A binder for this site on 6-carboxy-5,6,7,8-tetrahydropterin synthase from Pseudonocardiaceae faces a chemically mixed surface. Leucines and a proline lie among arginines, glutamates, histidines and exposed backbone, so covering the nonpolar groups also means taking water away from polar ones. All structures and effects on binding described here are computed predictions, and none has been measured at the bench.

The target sequence is: MPHKITVEHSFESGHRLPHLGGKCVNLHGHSWSTAVTVSAPELSPEVTVVEFGALKVGLRRWIDEHLDHATMLGARDRLIEPLIAEGSRVFCFGVERPADVAEHFGQGLPWPTVEAVAVLLGRVAESVLAGLPRSDGARVERVLVRETRLNTAVYEPSVPR

The starting design, a 63-residue minibinder, is: NPFSQLTDDELEIVKLLMRAVLGYEKHGADGYNKTIAERAIKALKGYLTEEQFEELRKEVEAQ

Backbone model:
């Protein structure tokens, strides 16, 4: 019965997952994609869940500014400083008190797994949504993140009461 | 020891960076992995002379 819209975006980003060992230890890049679904039980008086273009632009701008052509690293990754020193953009996951306000969205996510990126983008999308006129009860229902054609994670935030 | 100026931590860092370079060279393909390798090379040059860079490449390739 809920009404749903989906916005999509892709970005180029690197990561590594040293806690998993094996090939995951090595820094590498992917062409990532995401699909974010917002749902509401009823349509607004404007007959929308939320203005589609505004949600899309807000999400894409955040991704383009913070993740696209960046390297996603856990806060304890020893490659953070050498990469920053040579001019790379780094987005740190799991920083307890981040100086970069954008890194607040990665709190409690210690490593940039595909699952953690899905949670991150769900938090970002909810923040974008909260700043927009929207139907009553509109919420982020699902975030899909794909790091390759074969590797997909889905995050479905809990429904608030 | 051709890397005597590096601390143990720095030696580990340069090995990780060299693996990113060699991973791209071996598997290639994707335009962003080229960018990752280029950034890793730039970071390595902050630690190593050209001679040390090639010595490290040989050492990591042998693994």
């Amino acid at each position: 019965m809920p009404h749903k819209i989906t916005v999509e975006h892709s970005f180029e980003s690197g990561h590594r997952l040293p806690h998993l060992g094996g090939k995951c230890v090595n820094l590498h890049g992917h062409s990532w994609s995401t699909a974010v679904t917002v749902s509401a039980p009823e349509l607004s008086p404007e007959v929308t869940v939320v203005e589609f273009g505004a949600l899309k632009v807000g999400l894409r701008r955040w991704i383009d500014e913070h993740l696209d052509h960046a390297t996603m690293l856990g806060a304890r990754d020893r490659l953070i400083e050498p990469l920053i020193a040579e001019g790379s953009r780094v987005f740190c996951f799991g920083v307890e008190r981040p100086a970069d306000v954008a890194e607040h969205f990665g709190q409690g996510l210690p490593w940039p797994t595909v699952e953690a990126v899905a949670v991150l983008l769900g938090r970002v999308a909810e923040s974008v949504l909260a700043g927009l006129p929207r139907s009553d009860g509109a919420r982020v229902e699902r975030v899909l993140v794909r790091e390759t054609r074969l590797n997909t994670a889905v995050y479905e935030p809990s429904v608030p009461r | 020891n051709p890397f005597s100026q590096l601390t143990d931590d720095e030696l580990e860092i340069v090995k990780l960076l060299m693996r990113a370079v060699l991973g791209y060279e071996k598997h290639g393909a994707d335009g962003y992995n080229k960018t990752i390798a280029e950034r890793a090379i730039k970071a390595l040059k902050g630690y190593l002379t050209e001679e040390q860079f090639e010595e490290l490449r040989k050492e990591v390739e042998a693994q």

The binder's first helix lays E12, I13, L16 and L17 against target R78, L79 and P82, with R19 and A20 reaching target N26 and L27. Its second helix sets Y32, N33 and I36 against the target's strands and neighbouring loops, then runs past target E86 and P82. Each step makes one or more swaps in the working design, meaning the best design so far, and is compared with it.

The first step is L16Q+N33Q, and predicted affinity falls. In the first helix, binder L16 rests against target R78 and L79, and glutamine trades that packing for a hydrogen bond to target R16. Binder Q33 keeps the asparagine's bond to the backbone of target G29 and also touches H28. The lost packing may matter, but this step cannot apportion the cost.

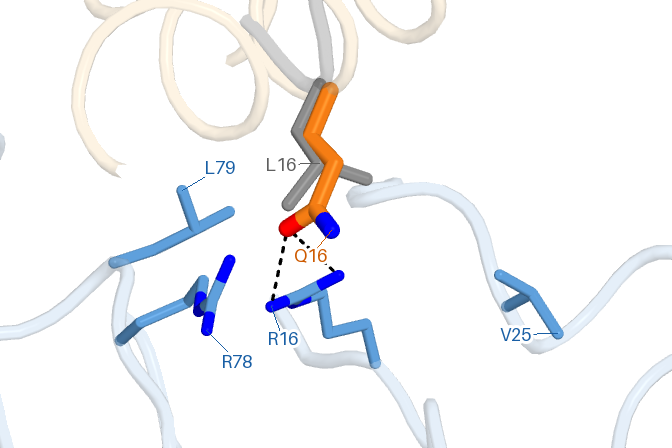
L16Q, with the old side chain in gray, the new one in orange, and target R16, V25, R78 and L79 in blue. The close-ups each come from a single predicted structure, whose polar contacts are dashed; the description keeps to bonds found in a majority of the models.

With T35R, predicted affinity also falls. Binder T35, in the second helix, has no lasting contact with the target, whereas arginine reaches target H69. The added contact does not explain the decline, although restraining a long, charged side chain may cost more than it returns.

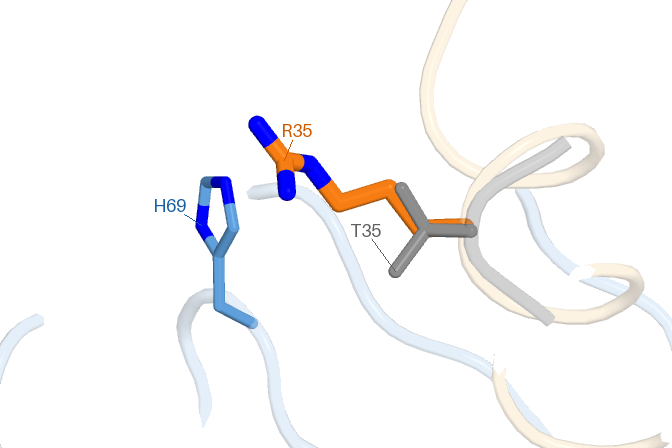
T35R beside target H69.

R19L+Y32Q brings a large fall in predicted affinity. Binder R19 had touched target N26, while binder Y32 had lain against target E12, S13 and H69 and hydrogen-bonded to the backbone of H69 and A70. The variant cannot be placed reliably on the target. Losing the well-connected aromatic ring is a plausible cause, but neither swap is tested alone.

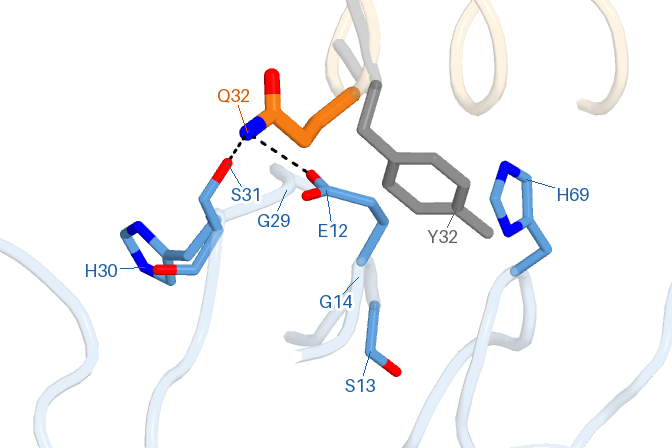
Y32Q among target E12, S13, G14, G29 and H69.

When N33Q is made by itself, predicted affinity falls. Both amides touch target G29 and hydrogen-bond to its backbone, but binder I36 now loses contact with target H28. Glutamine is one methylene longer than asparagine, so keeping the same bond may nudge the second helix out of position. This swap could also account for part of the decline in the first step.

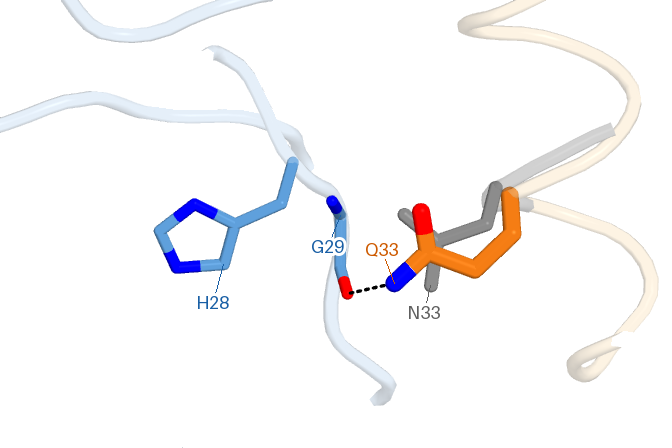
N33Q next to target H28 and G29.

The next step, I36P+Y47R, sends predicted affinity sharply down. Before the swaps, binder I36 sits against target G14, L27 and H28, and binder Y47 against target P82; afterwards, no dependable arrangement emerges. Proline lacks the backbone NH that a helix needs, and arginine puts a charge where a ring had been, so either could be disruptive.

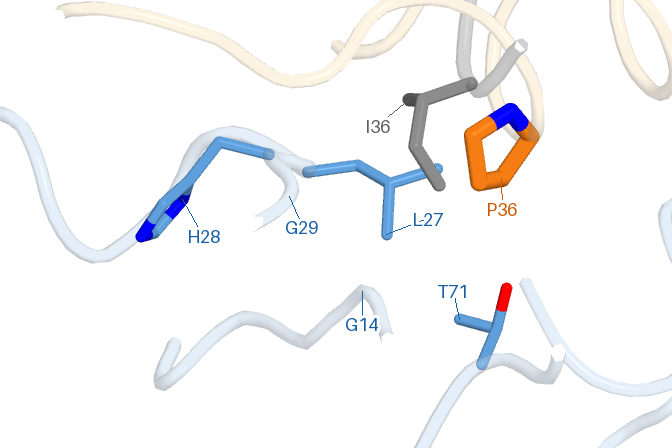
I36P laid onto the earlier design's pose, near target G14, L27, H28, G29 and T71.

With L16D, predicted affinity rises by a large margin. The binder's leucine had offered only packing, against target R78 and L79. Aspartate still touches L79, and it forms salt bridges with target R16 and R78. A compact carboxylate appears to suit this spot because it answers the positive charge of the neighbouring arginines, as a hydrocarbon cannot. This variant becomes the working design.

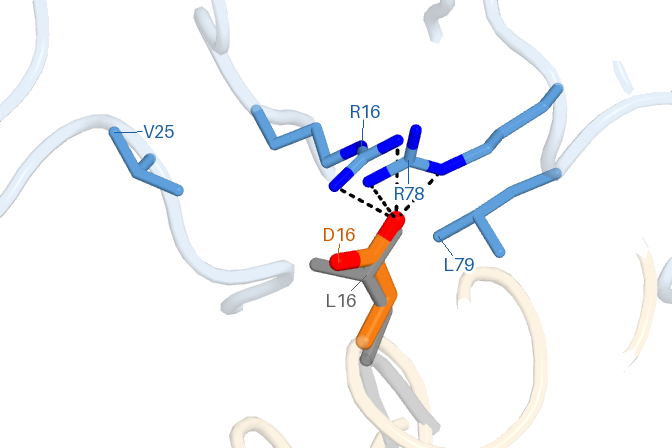
L16D with target R16, V25, R78 and L79.

D16Y follows, and predicted affinity falls steeply. Tyrosine cannot reproduce the aspartate's salt bridges to target R16 and R78, and the binder's placement becomes uncertain. Lost charge is a likely reason, perhaps compounded by the bulk of the ring.

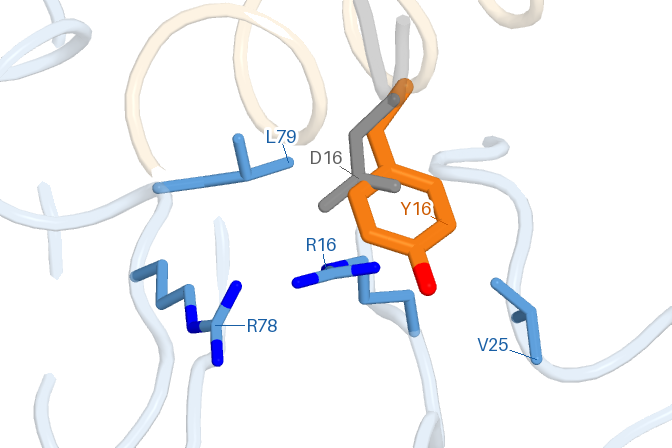
D16Y near target R16, V25, R78 and L79.

K42R leaves predicted affinity about where it was. At this position in the binder's second helix, lysine and arginine each lie against target E86 and form a salt bridge with it. Either positive group seems adequate, and the working design keeps its lysine at this step.

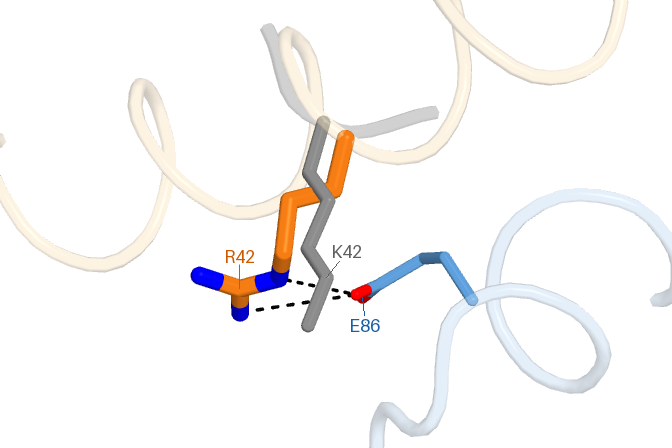
K42R opposite target E86.

For E12R+I36T, predicted affinity falls. Binder R12 still touches target R78, but a salt bridge has given way to a meeting of like charges. Binder T36 retains target L27 and H28 while losing G14. Binder Y32 shifts too, gaining target H28 but giving up target E12, S13 and its bond to the H69 backbone. Both charge repulsion and a poorer fit against the strands may contribute.

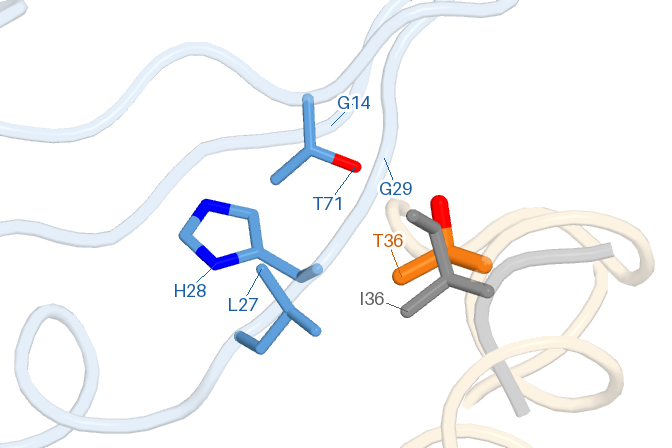
I36T against target G14, L27, H28, G29 and T71.

After D16Q, predicted affinity drops a long way. The salt bridges to target R16 and R78 are no longer possible, and the modelled complex is too uncertain to supply new contacts. Glutamine can hydrogen-bond but is neutral and longer, which suggests that polarity alone does not replace a short acid.

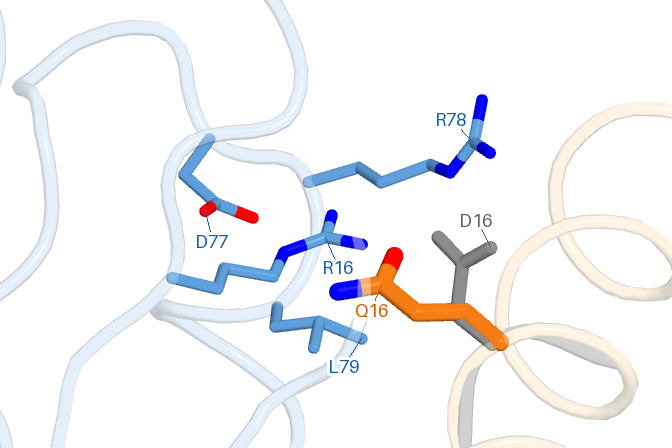
D16Q laid onto the earlier design's pose, with target R16, D77, R78 and L79.

Y47V lowers predicted affinity. The binder's tyrosine, in the second helix, rests on target P82, whereas valine makes no consistent contact. Aromatic rings often pair well with proline, and valine, though hydrophobic, is probably too short to span the gap.

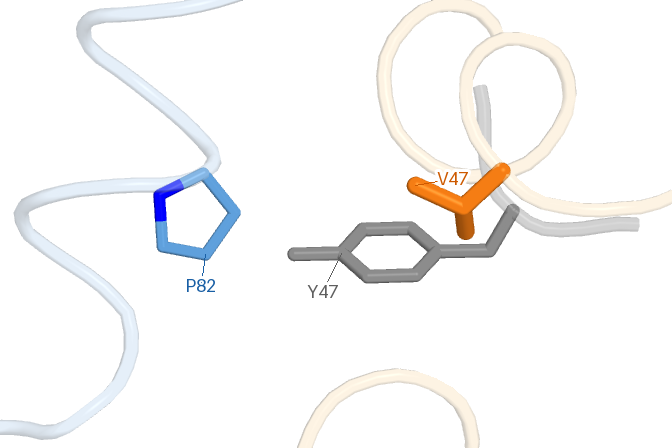
Y47V beside target P82.

E12D+D16T produces a large fall in predicted affinity. Binder D12 preserves the salt bridge to target R78. Binder T16 keeps contact with target L79 but has no ionic pairing with R16 or R78, and binder A20 comes away from target L27. The contacts point to position 16, in line with the other neutral replacements there, although a cost from shortening binder E12 cannot be excluded.

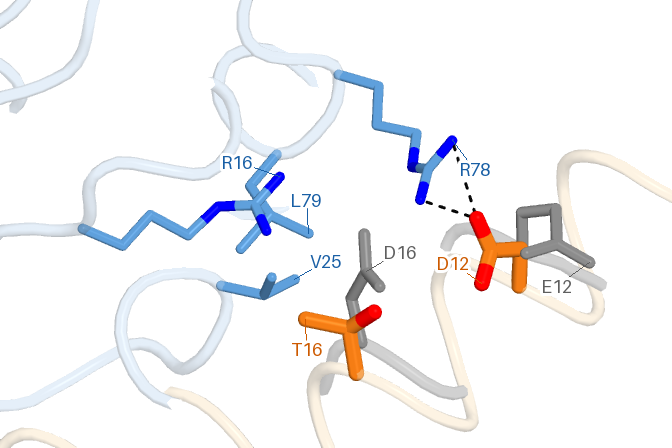
E12D+D16T with target R16, V25, R78 and L79.

Under R19P+R39K, predicted affinity falls. Binder R19 only grazes target N26 in the working design, and proline sits more firmly against it, though possibly at the price of straining the first helix. Binder R39 hydrogen-bonds to the backbone of target H69, while lysine merely brushes H69, T71, L83 and S88. Binder D30 also ends up near the similarly charged target E12. Any of these changes could contribute.

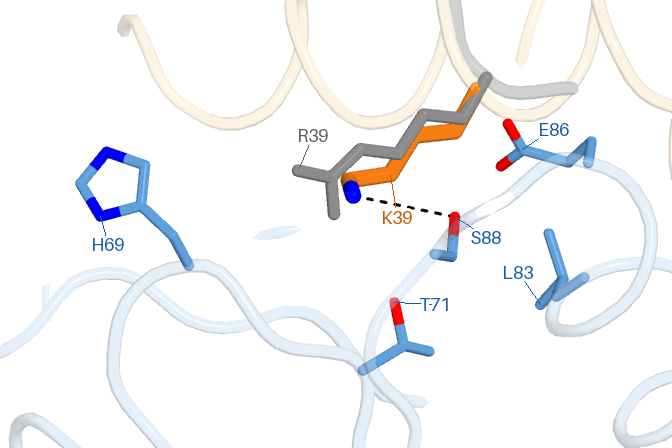
R39K among target H69, T71, L83, E86 and S88.

With Y32F+I36L, predicted affinity holds roughly steady. Binder F32 stays against target E12, S13 and H69, but loses the tyrosine's contact with G14 and G29 and its bond to the H69 backbone. Binder L36 makes only glancing contacts where isoleucine had fitted against target G14, L27 and H28. Meanwhile, binder Y24 gains packing and a backbone hydrogen bond with target L27, which may offset the losses. Neither swap is carried forward.

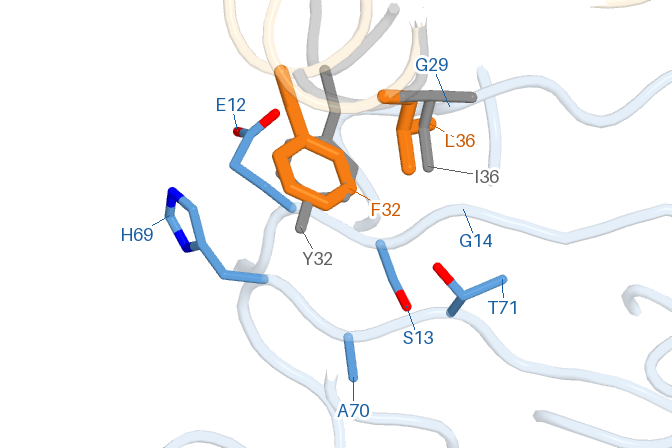
Y32F+I36L near target E12, S13, G14, G29, H69 and T71.

D16L+R39K makes predicted affinity fall. Leucine at binder position 16 again lies against target R78 and L79, without the aspartate's salt bridges. Binder E12 also loses target R78, which pairs with binder D9 instead. Binder K39 exchanges the bond to the target H69 backbone for faint contacts. The decline fits a preference for aspartate at 16, though the lysine may share responsibility.

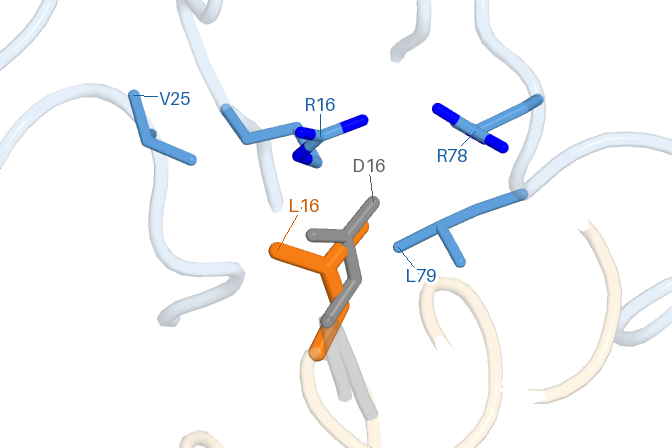
D16L alongside target R16, V25, R78 and L79.

L17F has little effect on predicted affinity. In the first helix, binder L17 touches target L79, and the larger phenylalanine extends to P82 and L83 as well. However, binder Y47 loses its hold on target P82. One ring may simply be taking over surface from another, and the working design retains leucine.

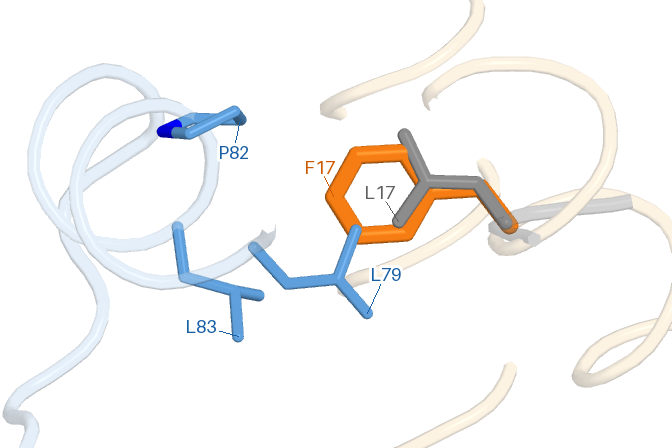
L17F against target L79, P82 and L83.

On making R39S+K42R, predicted affinity rises. Binder position 39 gives up its bond to the backbone of target H69, and the serine hydrogen-bonds to target E86 and S88 instead. Binder R42 maintains the salt bridge with target E86. Because K42R alone made little difference in the same background, the gain probably comes from the serine, either by itself or together with R42. A short hydroxyl side chain may form its bonds with less loss of freedom than a long arginine. Both swaps enter the working design.

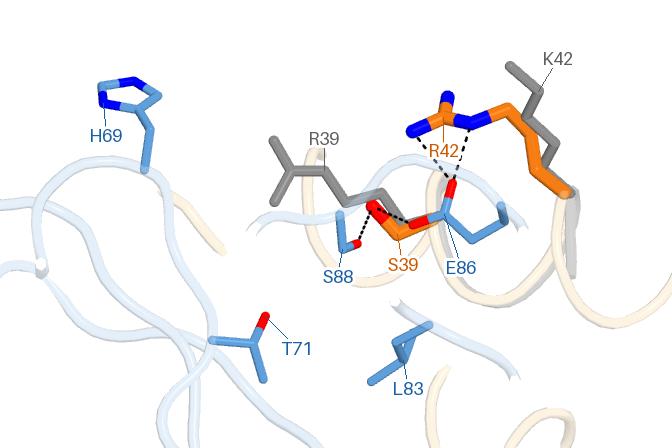
R39S+K42R with target H69, T71, L83, E86 and S88.

With R19E+I36R, predicted affinity falls heavily. Binder R19 had rested on target N26, and binder I36 on target G14, L27 and H28; the variant has no trustworthy placement. A long, charged arginine probably fits poorly in the space isoleucine occupied, but its effect cannot be separated from the charge reversal at position 19.

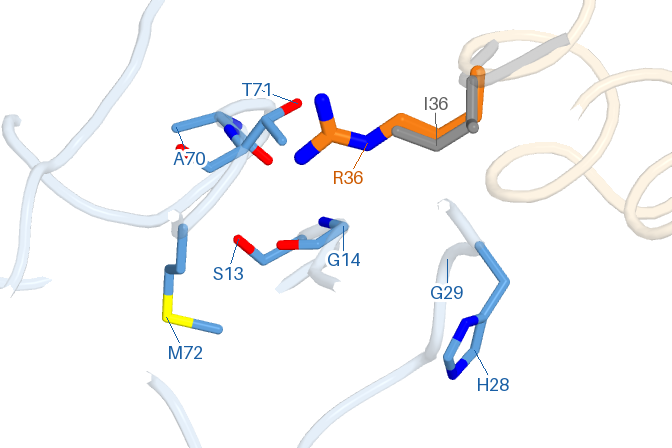
I36R laid onto the earlier design's pose, among target S13, G14, H28, G29, A70 and T71.

The best design overall carries L16D+R39S+K42R, with a confidently modelled interface and a predicted affinity far above that of the start. Its sequence is: NPFSQLTDDELEIVKDLMRAVLGYEKHGADGYNKTIAESAIRALKGYLTEEQFEELRKEVEAQ

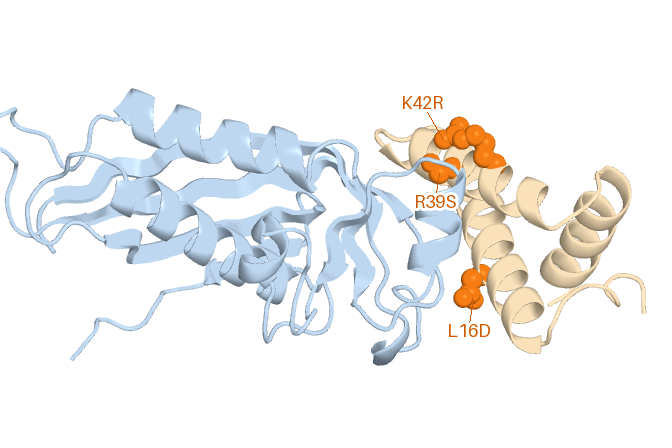
The whole final complex, with the target in pale blue, the binder in pale orange and the side chains that differ from the start as orange spheres.

Against this target, the predictions favor above all a short acid at binder position 16, where aspartate pairs with target R16 and R78. Binder E12 adds its own salt bridge to R78, while nonpolar I13, L17 and A20 cover target P82, L79 and L27. In the second helix, the favored arrangement has an aromatic ring at 32, asparagine at 33 for the backbone of target G29, and a branched hydrophobic side chain at 36, although the evidence for 32 and 36 comes only from paired swaps. Further along, it has serine at 39 for target E86 and S88, a positive side chain at 42 for target E86, and tyrosine at 47 to reach target P82.

The predictions disfavor neutral residues at binder position 16, a longer amide at 33, arginine at 35 and a small side chain such as valine at 47. Paired swaps also argue, less directly, against proline within the helices, charge reversal at 12 or 19, loss of the ring at 32, polar or charged residues at 36, and lysine at 39. Touching more of the target is not enough in itself: the predicted gains come where a short side chain meets charges or hydrogen-bonding partners that complement it.